Side-chain changes in a nanobody designed against a bacterial DUF3303 protein

The starting design was a nanobody (VHH) that sat against a helical stretch of a bacterial DUF3303 domain-containing protein and the strand that follows it. All structures and changes in binding described here were predicted by a computational model, not observed in experiments.

Target sequence: MWYISVFDAKESASRSDLNRERAEWVRKNMDKTLKARCRTVKRYEVLGSSPQKIFLVIETDDPAALNLLSVHFGDIWNSVTHPVVDREIAAALEEDHSVIGG

Starting nanobody sequence: EVQLQASGGGLVQAGGSLRLSCAASGSGFEVLLMAWYRQSPGKERELVAKSADDYTLYADSVKGRFTISNDAAKNTVDLQMNSLKPEDTAVYYCNAFVEDLDSPYLRHYDVWGQGTQVTVSS

Structure prediction before any mutation:
Amino acid sequence: MWYISVFDAKESASRSDLNRERAEWVRKNMDKTLKARCRTVKRYEVLGSSPQKIFLVIETDDPAALNLLSVHFGDIWNSVTHPVVDREIAAALEEDHSVIGG
Amino acid sequence: EVQLQASGGGLVQAGGSLRLSCAASGSGFEVLLMAWYRQSPGKERELVAKSADDYTLYADSVKGRFTISNDAAKNTVDLQMNSLKPEDTAVYYCNAFVEDLDSPYLRHYDVWGQGTQVTVSS
């Protein structure tokens, strides 16, 4: 299943705080852990954003792995994860009619 | 510099077995994870299986038929493919997710092998 996780750095987070979090991510091998538990992980950093904003696009059958993100980022990021689907609009119309038209 | 060498492909009858093998060689890196992907003509490359330490992950289409195993000391990963079906026909690519030990920031990146053809006849 696909998820989009959105991370917004808090206004209180200094540039030094963000760099320490990045360094800790690398030292803990969090890339390895996330890549092992997820089929796909892609990270997009928003250019020119202040405070910083990051999107993670994740495909996984183990959604508990997404909790690693909130635990690891601590108090300096606000985060939300959205389950998402890739649906053509006509397919969505047909499927939703079968559910609600019942 | 990291290089991946894959072997073990070939032609096999449906219901048969093959074992793919892949080794990472070179210097200045550490292998964090190894995986097998496959690509059929006209399709995108898809994950088959991945292995890191005590964690394994399989595509649903191969679960119960394929087994991935790694040897961290040799930087090798094998894929035992049993009960092969014609739809398993593809070019199989070895992948390694590595850490660059020569980078002051220990950068991570994917390395890909050249691919090996697996053909399953009906």
């Amino acid at each position: 299943m696909w998820y989009i996780s959105v991370f917004d750095a808090k206004e209180s987070a200094s540039r030094s705080d963000l760099n320490r979090e990045r360094a800790e991510w690398v030292r803990k091998n969090m890339d390895k852990t996330l890549k092992a538990r997820c089929r796909t992980v892609k990270r997009y950093e928003v250019l020119g954003s202040s405070p910083q904003k990051i999107f993670l696009v994740i495909e996984t059958d183990d959604p508990a792995a997404l909790n690693l993100l909130s635990v690891h980022f601590g108090d300096i990021w606000n985060s939300v994860t959205h389950p998402v689907v890739d649906r053509e609009i006509a397919a969505a119309l047909e499927e939703d009619h079968s559910v609600i038209g019942g | 510099e990291v290089q991946l060498q894959a072997s073990g492909g070939g032609l096999v009858q449906a219901g048969g077995s093959l074992r793919l093998s892949c080794a990472a060689s070179g210097s200045g890196f550490e292998v964090l994870l190894m995986a097998w992907y496959r690509q059929s003509p006209g399709k995108e490359r898809e994950l088959v299986a991945k292995s890191a330490d005590d964690y394994t992950l399989y595509a649903d289409s191969v679960k119960g038929r394929f087994t991935i195993s790694n040897d961290a000391a040799k930087n090798t990963v094998d894929l035992q493919m049993n009960s092969l079906k014609p739809e398993d026909t593809a070019v199989y690519y070895c992948n390694a997710f590595v850490e660059d030990l020569d980078s002051p920031y220990l950068r991570h990146y994917d390395v890909w092998g050249q691919g090996t053809q697996v053909t399953v006849s009906s």

Residues are numbered sequentially along each chain, not by an antibody scheme. The nanobody's CDR1 and CDR3 lay against the helical stretch, around target Asp31, Lys32 and Lys35. Its CDR2 reached from target Lys32 to Arg39 in the strand, where framework Leu47 added packing and Asp60 a salt bridge. Each trial introduced mutations into the best nanobody so far, called the parent, and was compared with it.

The first trial, L32I+D110I, replaced CDR1 Leu32, which rested against target Lys32, and CDR3 Asp110, which formed a salt bridge with target Lys35. Predicted affinity decreased sharply. The model could not place the variant reliably, so the cost may have come from the altered shape at position 32, the lost charge, or both.

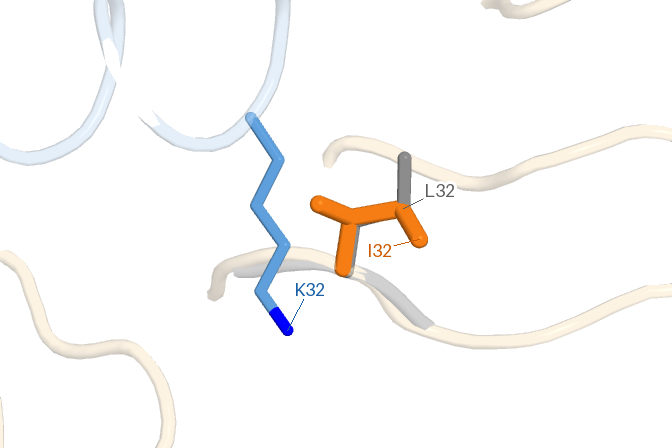
L32I beside target Lys32, with the old side chain in gray, the new one in orange and the target in blue. Here and below, any dashes link polar atoms that lie close in one sampled model; the text counts only contacts that most of the models share.

D53L+F97N removed the salt bridge from CDR2 Asp53 to target Lys32, along with the CDR3 Phe97 ring that lay against target Asp31 and Lys35. By the model, this variant was far less likely to bind. No dependable arrangement emerged, plausibly because leucine cannot pair with a charge and asparagine offers little packing surface.

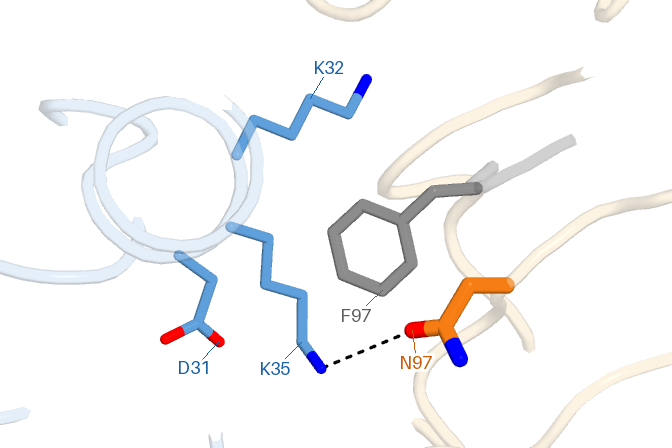
F97N with target Asp31, Lys32 and Lys35.

L33V+L57I exchanged two leucines for beta-branched residues. CDR1 Leu33 had touched target Lys35 and Ala36, and CDR2 Leu57 had touched target Arg39. Predicted affinity increased, and the variant became the parent. Val33 kept the old contacts, Ile57 spread across target Arg37, Cys38 and Arg39, and nanobody Ala52 came to rest on target Ala36. A closer CDR2 fit is a likely explanation, although neither mutation was tested alone.

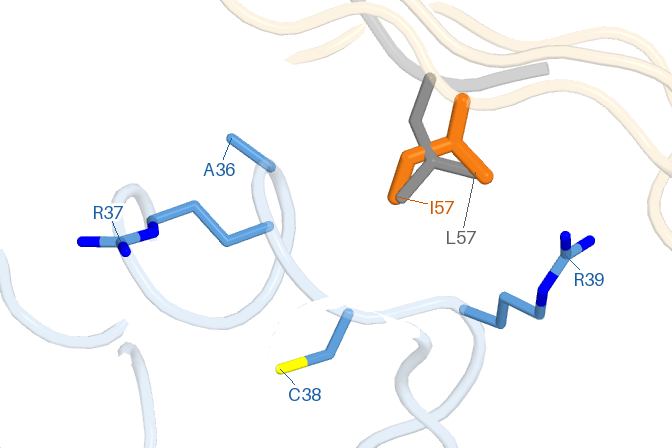
L57I with target Ala36, Arg37, Cys38 and Arg39.

D53W+F97W put tryptophan in place of both Asp53, the partner of target Lys32, and Phe97, the ring over target Asp31 and Lys35. There was a large decrease in predicted affinity. With the binding geometry unresolved, the lost salt bridge and the added bulk both remained possible causes.

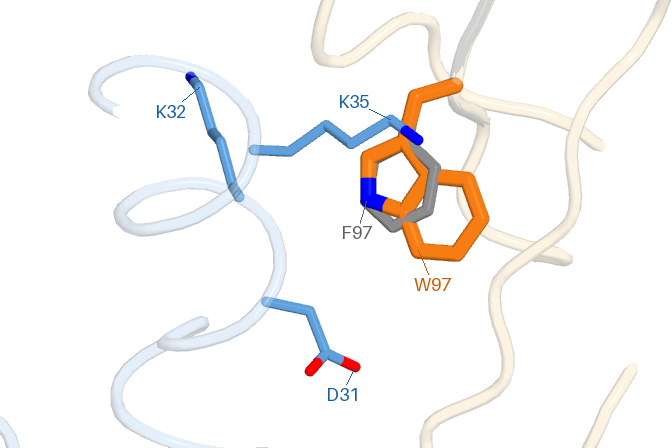
F97W with target Asp31, Lys32 and Lys35.

I57L+F97L restored leucine where Ile57 spanned target Arg37 to Arg39, and removed the ring facing target Asp31 and Lys35. The model judged binding much less likely. Leu57 reached only target Arg39 and Leu97 only target Lys35, while nanobody Ala52 left target Ala36. Thinner packing at both sites probably outweighed a new contact between Val33 and target Lys32.

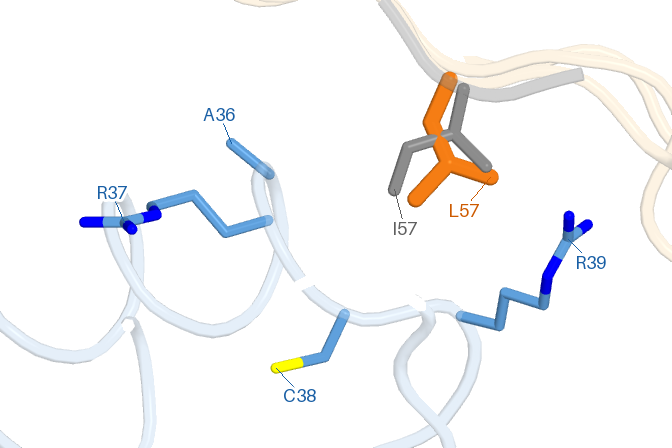
I57L with target Ala36, Arg37, Cys38 and Arg39.

L32R+F97Y placed a positive charge where Leu32 met target Lys32 and added a hydroxyl to the ring against target Asp31 and Lys35. Predicted affinity decreased. Tyr97 preserved the ring's contacts, but Arg32 now lay against a lysine of like charge, and nanobody His108 lost its hydrogen bond and packing with target Asp31. Repulsion and that loss could each have contributed.

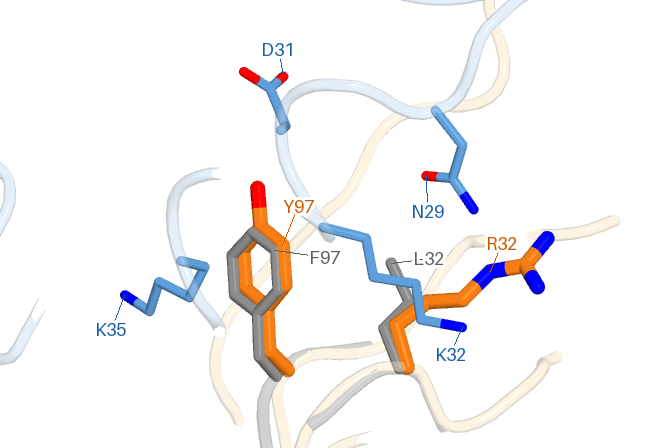
L32R+F97Y with target Asn29, Asp31, Lys32 and Lys35.

F97L+H108N changed both CDR3 residues at target Asp31: Phe97, which also touched target Lys35, and the hydrogen-bonding His108. The variant was less likely to bind, by the model. Leu97 kept only target Lys35, and Asn108 hydrogen-bonded to target Asn29 instead. The new bond apparently did not make up for leaving the aspartate uncovered.

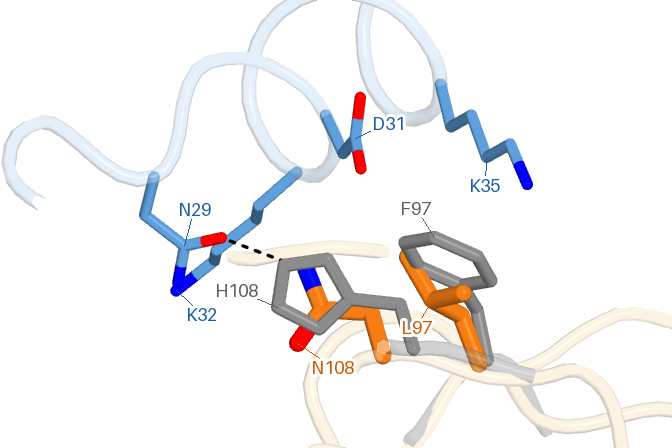
F97L+H108N with target Asn29, Asp31, Lys32 and Lys35.

F97W+P104D enlarged the ring on target Asp31 and Lys35 and replaced CDR3 Pro104, which had no lasting contact with the target. The result was a decrease in predicted affinity. Trp97 additionally reached target Lys32, and nanobody Leu106 settled on target Val26, but His108 parted from target Asp31 and Val33 from target Ala36. Asp104 made no stable contact either. The larger ring may have displaced the histidine, or the loop may have shifted without its proline.

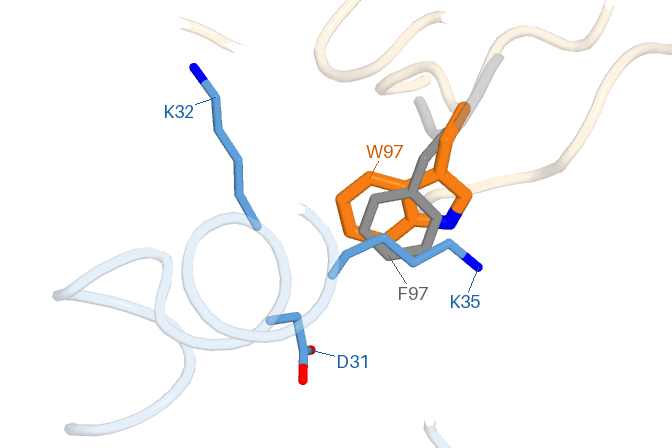
F97W with target Asp31, Lys32 and Lys35.

K50Y+D53E altered CDR2 Lys50, which hydrogen-bonded to the backbone of target Lys35 and Cys38, and lengthened the acid paired with target Lys32. Predicted affinity decreased steeply, and no credible complex was obtained. Tyrosine is poorly suited to mimic a lysine amine among backbone carbonyls, and glutamate may have been too long despite keeping the charge.

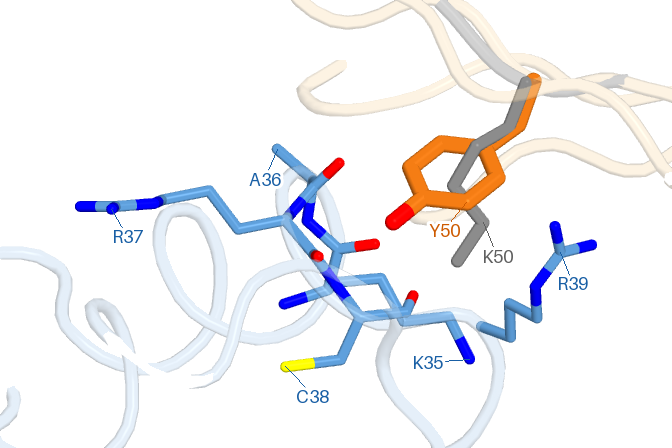
K50Y with target Lys35, Ala36, Arg37, Cys38 and Arg39.

L32T+V33E made CDR1 more polar where Leu32 touched target Lys32 and Val33 touched target Lys35 and Ala36. Binding became far less likely in the model, which settled on no clear placement. An acid near lysines can look attractive, but these positions probably served to pack against alanine and the hydrocarbon stems of the lysines.

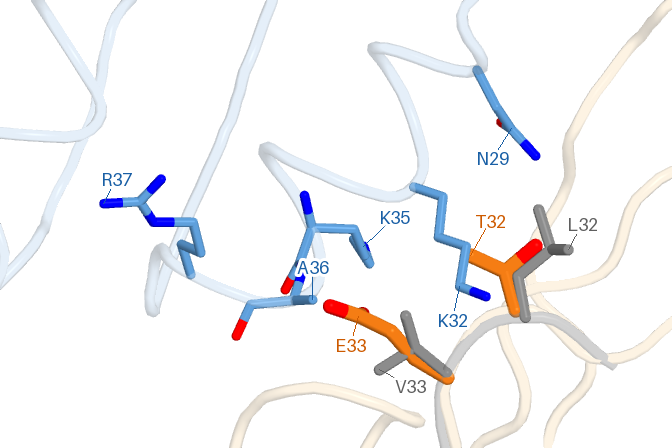
L32T+V33E with target Asn29, Lys32, Lys35, Ala36 and Arg37.

D53L+F97L put leucine at both the salt bridge to target Lys32 and the aromatic contact with target Asp31 and Lys35. Predicted affinity decreased greatly, and the pose was uncertain. Keeping position 97 hydrophobic was evidently not enough with both ring and acid gone.

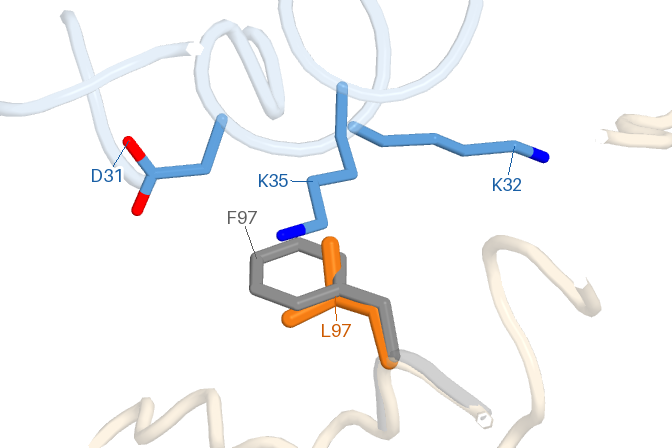
F97L with target Asp31, Lys32 and Lys35.

D53L+Y58I again removed the acid facing target Lys32, this time with CDR2 Tyr58, whose backbone hydrogen-bonded to target Arg39. The variant was much less likely to bind, by the model, and could not be positioned with confidence. Isoleucine retains the backbone groups, so the recurring loss of Asp53 was the more obvious suspect, though not a proven one.

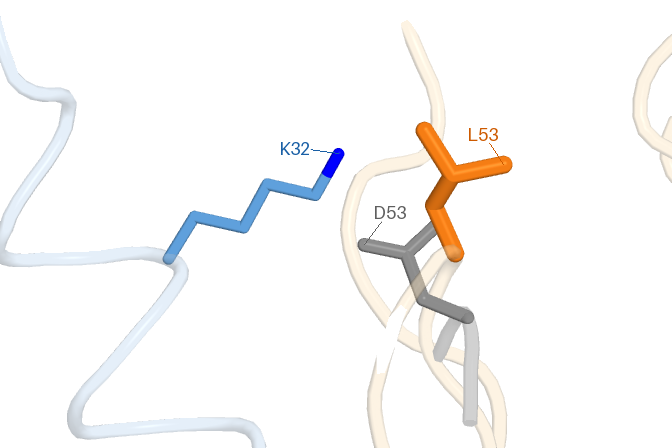
D53L with target Lys32.

K50Q+E99T neutralized the lysine bonded to the backbone of target Lys35 and Cys38, and replaced CDR3 Glu99, which grazed target Asn29. A large decrease in predicted affinity followed. Gln50 kept the bond to target Lys35 but not to Cys38, and Thr99 made no persistent contact. A neutral amide probably satisfies the carbonyls at a helix end less well than a charged amine.

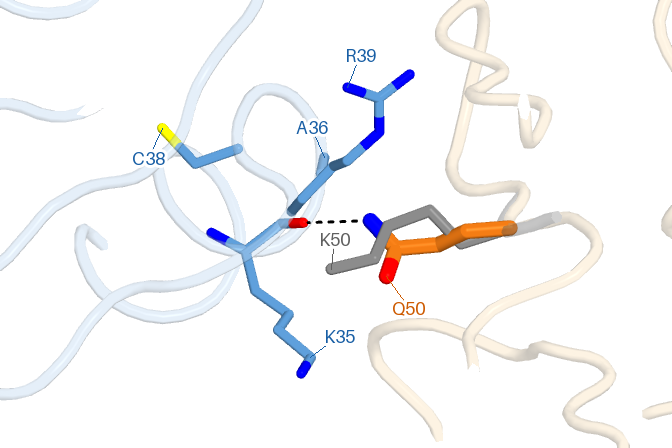
K50Q with target Lys35, Ala36, Cys38 and Arg39.

H108R+D110Y replaced the histidine bonded to target Asp31 and the aspartate paired with target Lys35. The model rated this variant far less likely to bind. It gave no trustworthy contacts to show whether arginine failed to reach the aspartate or tyrosine disturbed the loop.

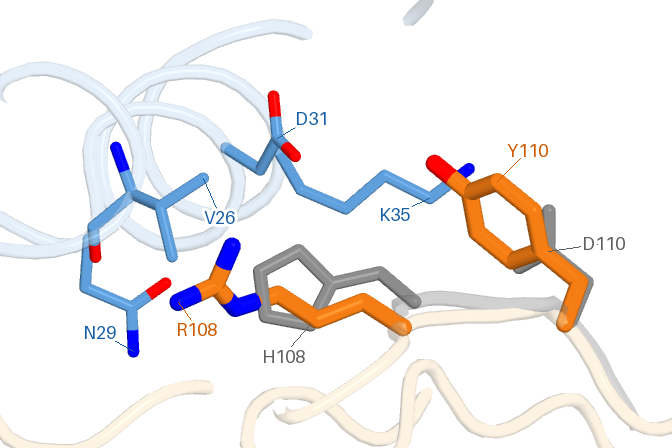
H108R+D110Y with target Val26, Asn29, Asp31 and Lys35.

F97L+L106S removed the ring over target Asp31 and Lys35 and shortened CDR3 Leu106, which only brushed target Val26. Predicted affinity decreased heavily, leaving no well-defined complex. This matched the other Leu97 variants, although the serine may have added to the cost.

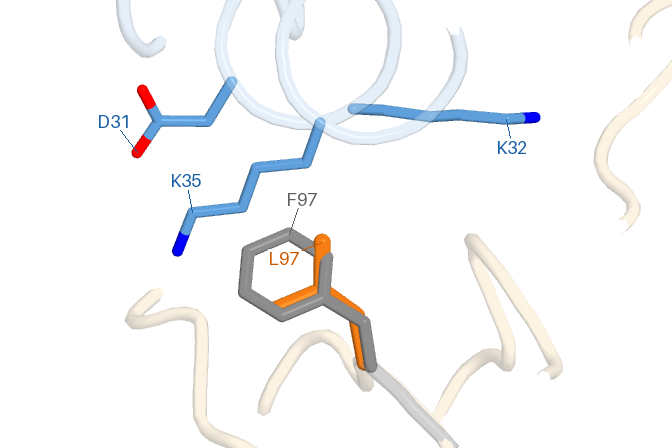
F97L with target Asp31, Lys32 and Lys35.

L32I+I57M made conservative changes at the contact with target Lys32 and the contact spanning target Arg37 to Arg39. By the model, binding was much less likely, and the nanobody's position was unresolved. Since both sites stayed hydrophobic, shape presumably mattered at one or both.

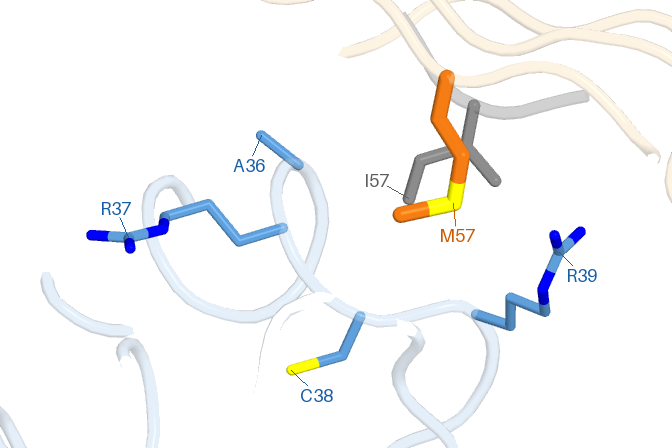
I57M with target Ala36, Arg37, Cys38 and Arg39.

I57V+F97H trimmed the side chain on target Arg37 to Arg39 and put a smaller, more polar ring against target Asp31 and Lys35. Predicted affinity again decreased sharply. No reliable structure was available, but both mutations reduced nonpolar surface, which may have loosened the fit.

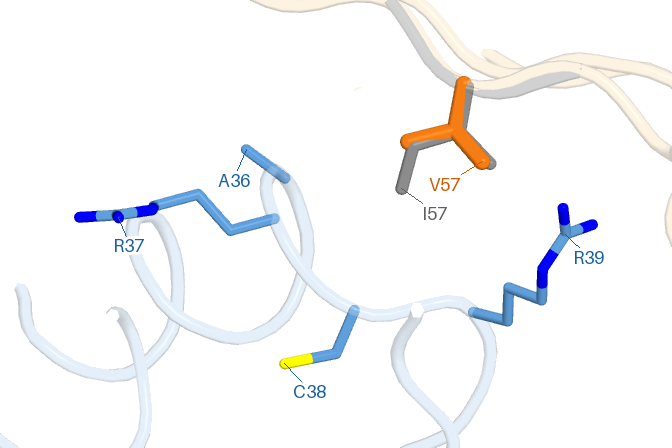
I57V with target Ala36, Arg37, Cys38 and Arg39.

F97W+H108R enlarged Phe97, on target Asp31 and Lys35, together with His108, which was hydrogen-bonded to that same aspartate. Predicted affinity increased, and this variant became the parent. Trp97 covered target Asp31, Lys32 and Lys35, while Arg108 formed a salt bridge with target Asp31, hydrogen-bonded to Asn29 and lay against both Asp31 and Val26. Nanobody Leu106 also met target Val26, although Val33 lost target Lys35 and Ala36. Each mutation had fared poorly with other partners, which suggests that the long arginine could hold the aspartate beside a tryptophan where histidine had not.

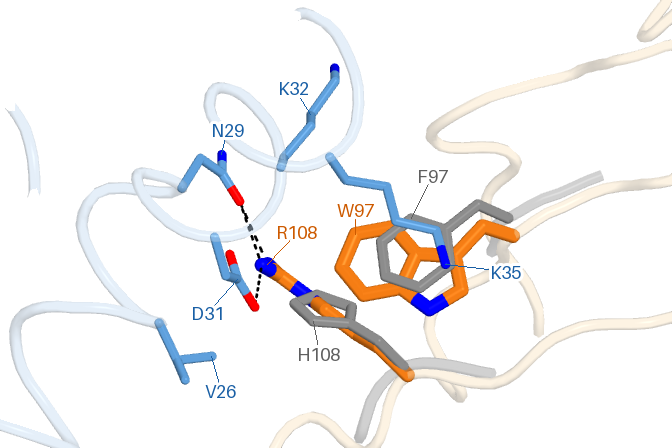
F97W+H108R with target Val26, Asn29, Asp31, Lys32 and Lys35.

E99G+L106G removed the side chains of Glu99, by then without a regular target contact, and Leu106, which rested on target Val26. The variant was more likely to bind, by the model, and was carried forward. Gly99 made no stable contact and Gly106 only skimmed target Val26, but Arg108 gained a hydrogen bond to that valine's backbone and Val33 regained target Lys35. Meanwhile Asp110 lost its salt bridge, Ala52 left target Ala36, and Arg108 stopped packing against target Asp31 while keeping the charge pair. These mixed changes do not clearly explain the gain, though the glycines may have let CDR3 settle differently.

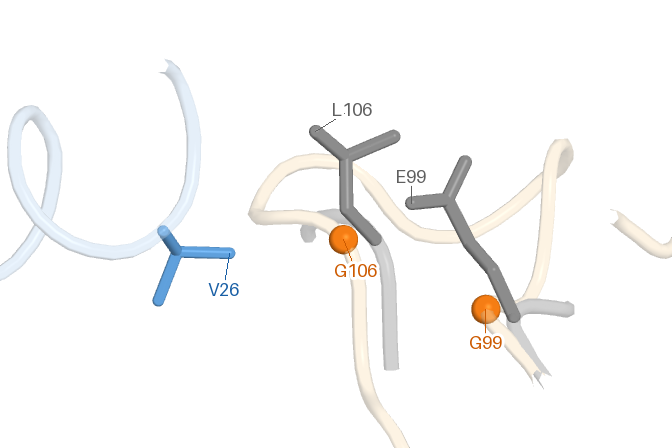
E99G+L106G with target Val26.

This last variant was the best overall, carrying L33V+L57I+F97W+E99G+L106G+H108R. Its predicted affinity was far higher than that of the starting design, and its interface was modelled with confidence.

Final nanobody sequence: EVQLQASGGGLVQAGGSLRLSCAASGSGFEVLVMAWYRQSPGKERELVAKSADDYTIYADSVKGRFTISNDAAKNTVDLQMNSLKPEDTAVYYCNAWVGDLDSPYGRRYDVWGQGTQVTVSS

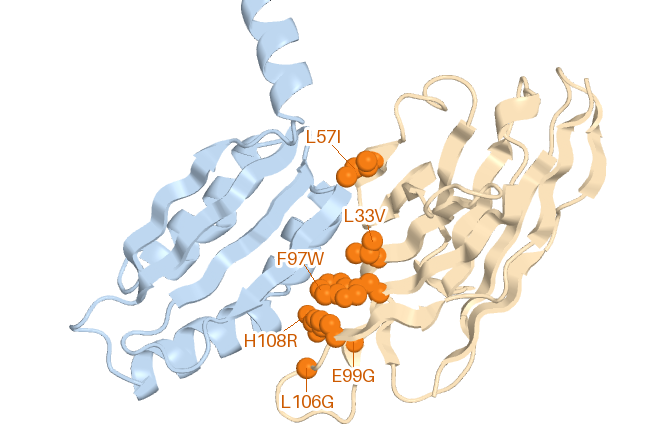
The final complex, with the target in pale blue, the nanobody in pale orange and the side chains that differ from the start as orange spheres.

The predictions favor a binder that combines packing with well-placed charges along the target's Val26 to Arg39. In CDR3, they favor a large aromatic at position 97 over target Asp31, Lys32 and Lys35, best as tryptophan accompanied by Arg108 to engage target Asp31, Asn29 and the Val26 backbone. Glycines at 99 and 106 suited that arrangement, and the Asp110 salt bridge proved dispensable in it. In CDR2, they favor Lys50 for the target backbone at Lys35, Cys38 and Arg39, Asp53 for target Lys32, and Ile57 across target Arg37 to Arg39. Nonpolar Leu32 and Val33 suit the target's lysine stems, while Leu47, Tyr55, the Tyr58 backbone and Asp60 complete the contact around target Arg37 and Arg39. Because mutations came in pairs, individual preferences remain inferences, but the predictions argue against smaller residues at 97, polar or positive residues at the CDR1 contacts, replacing Lys50 or Asp53, and leaving target Asp31 without a polar partner.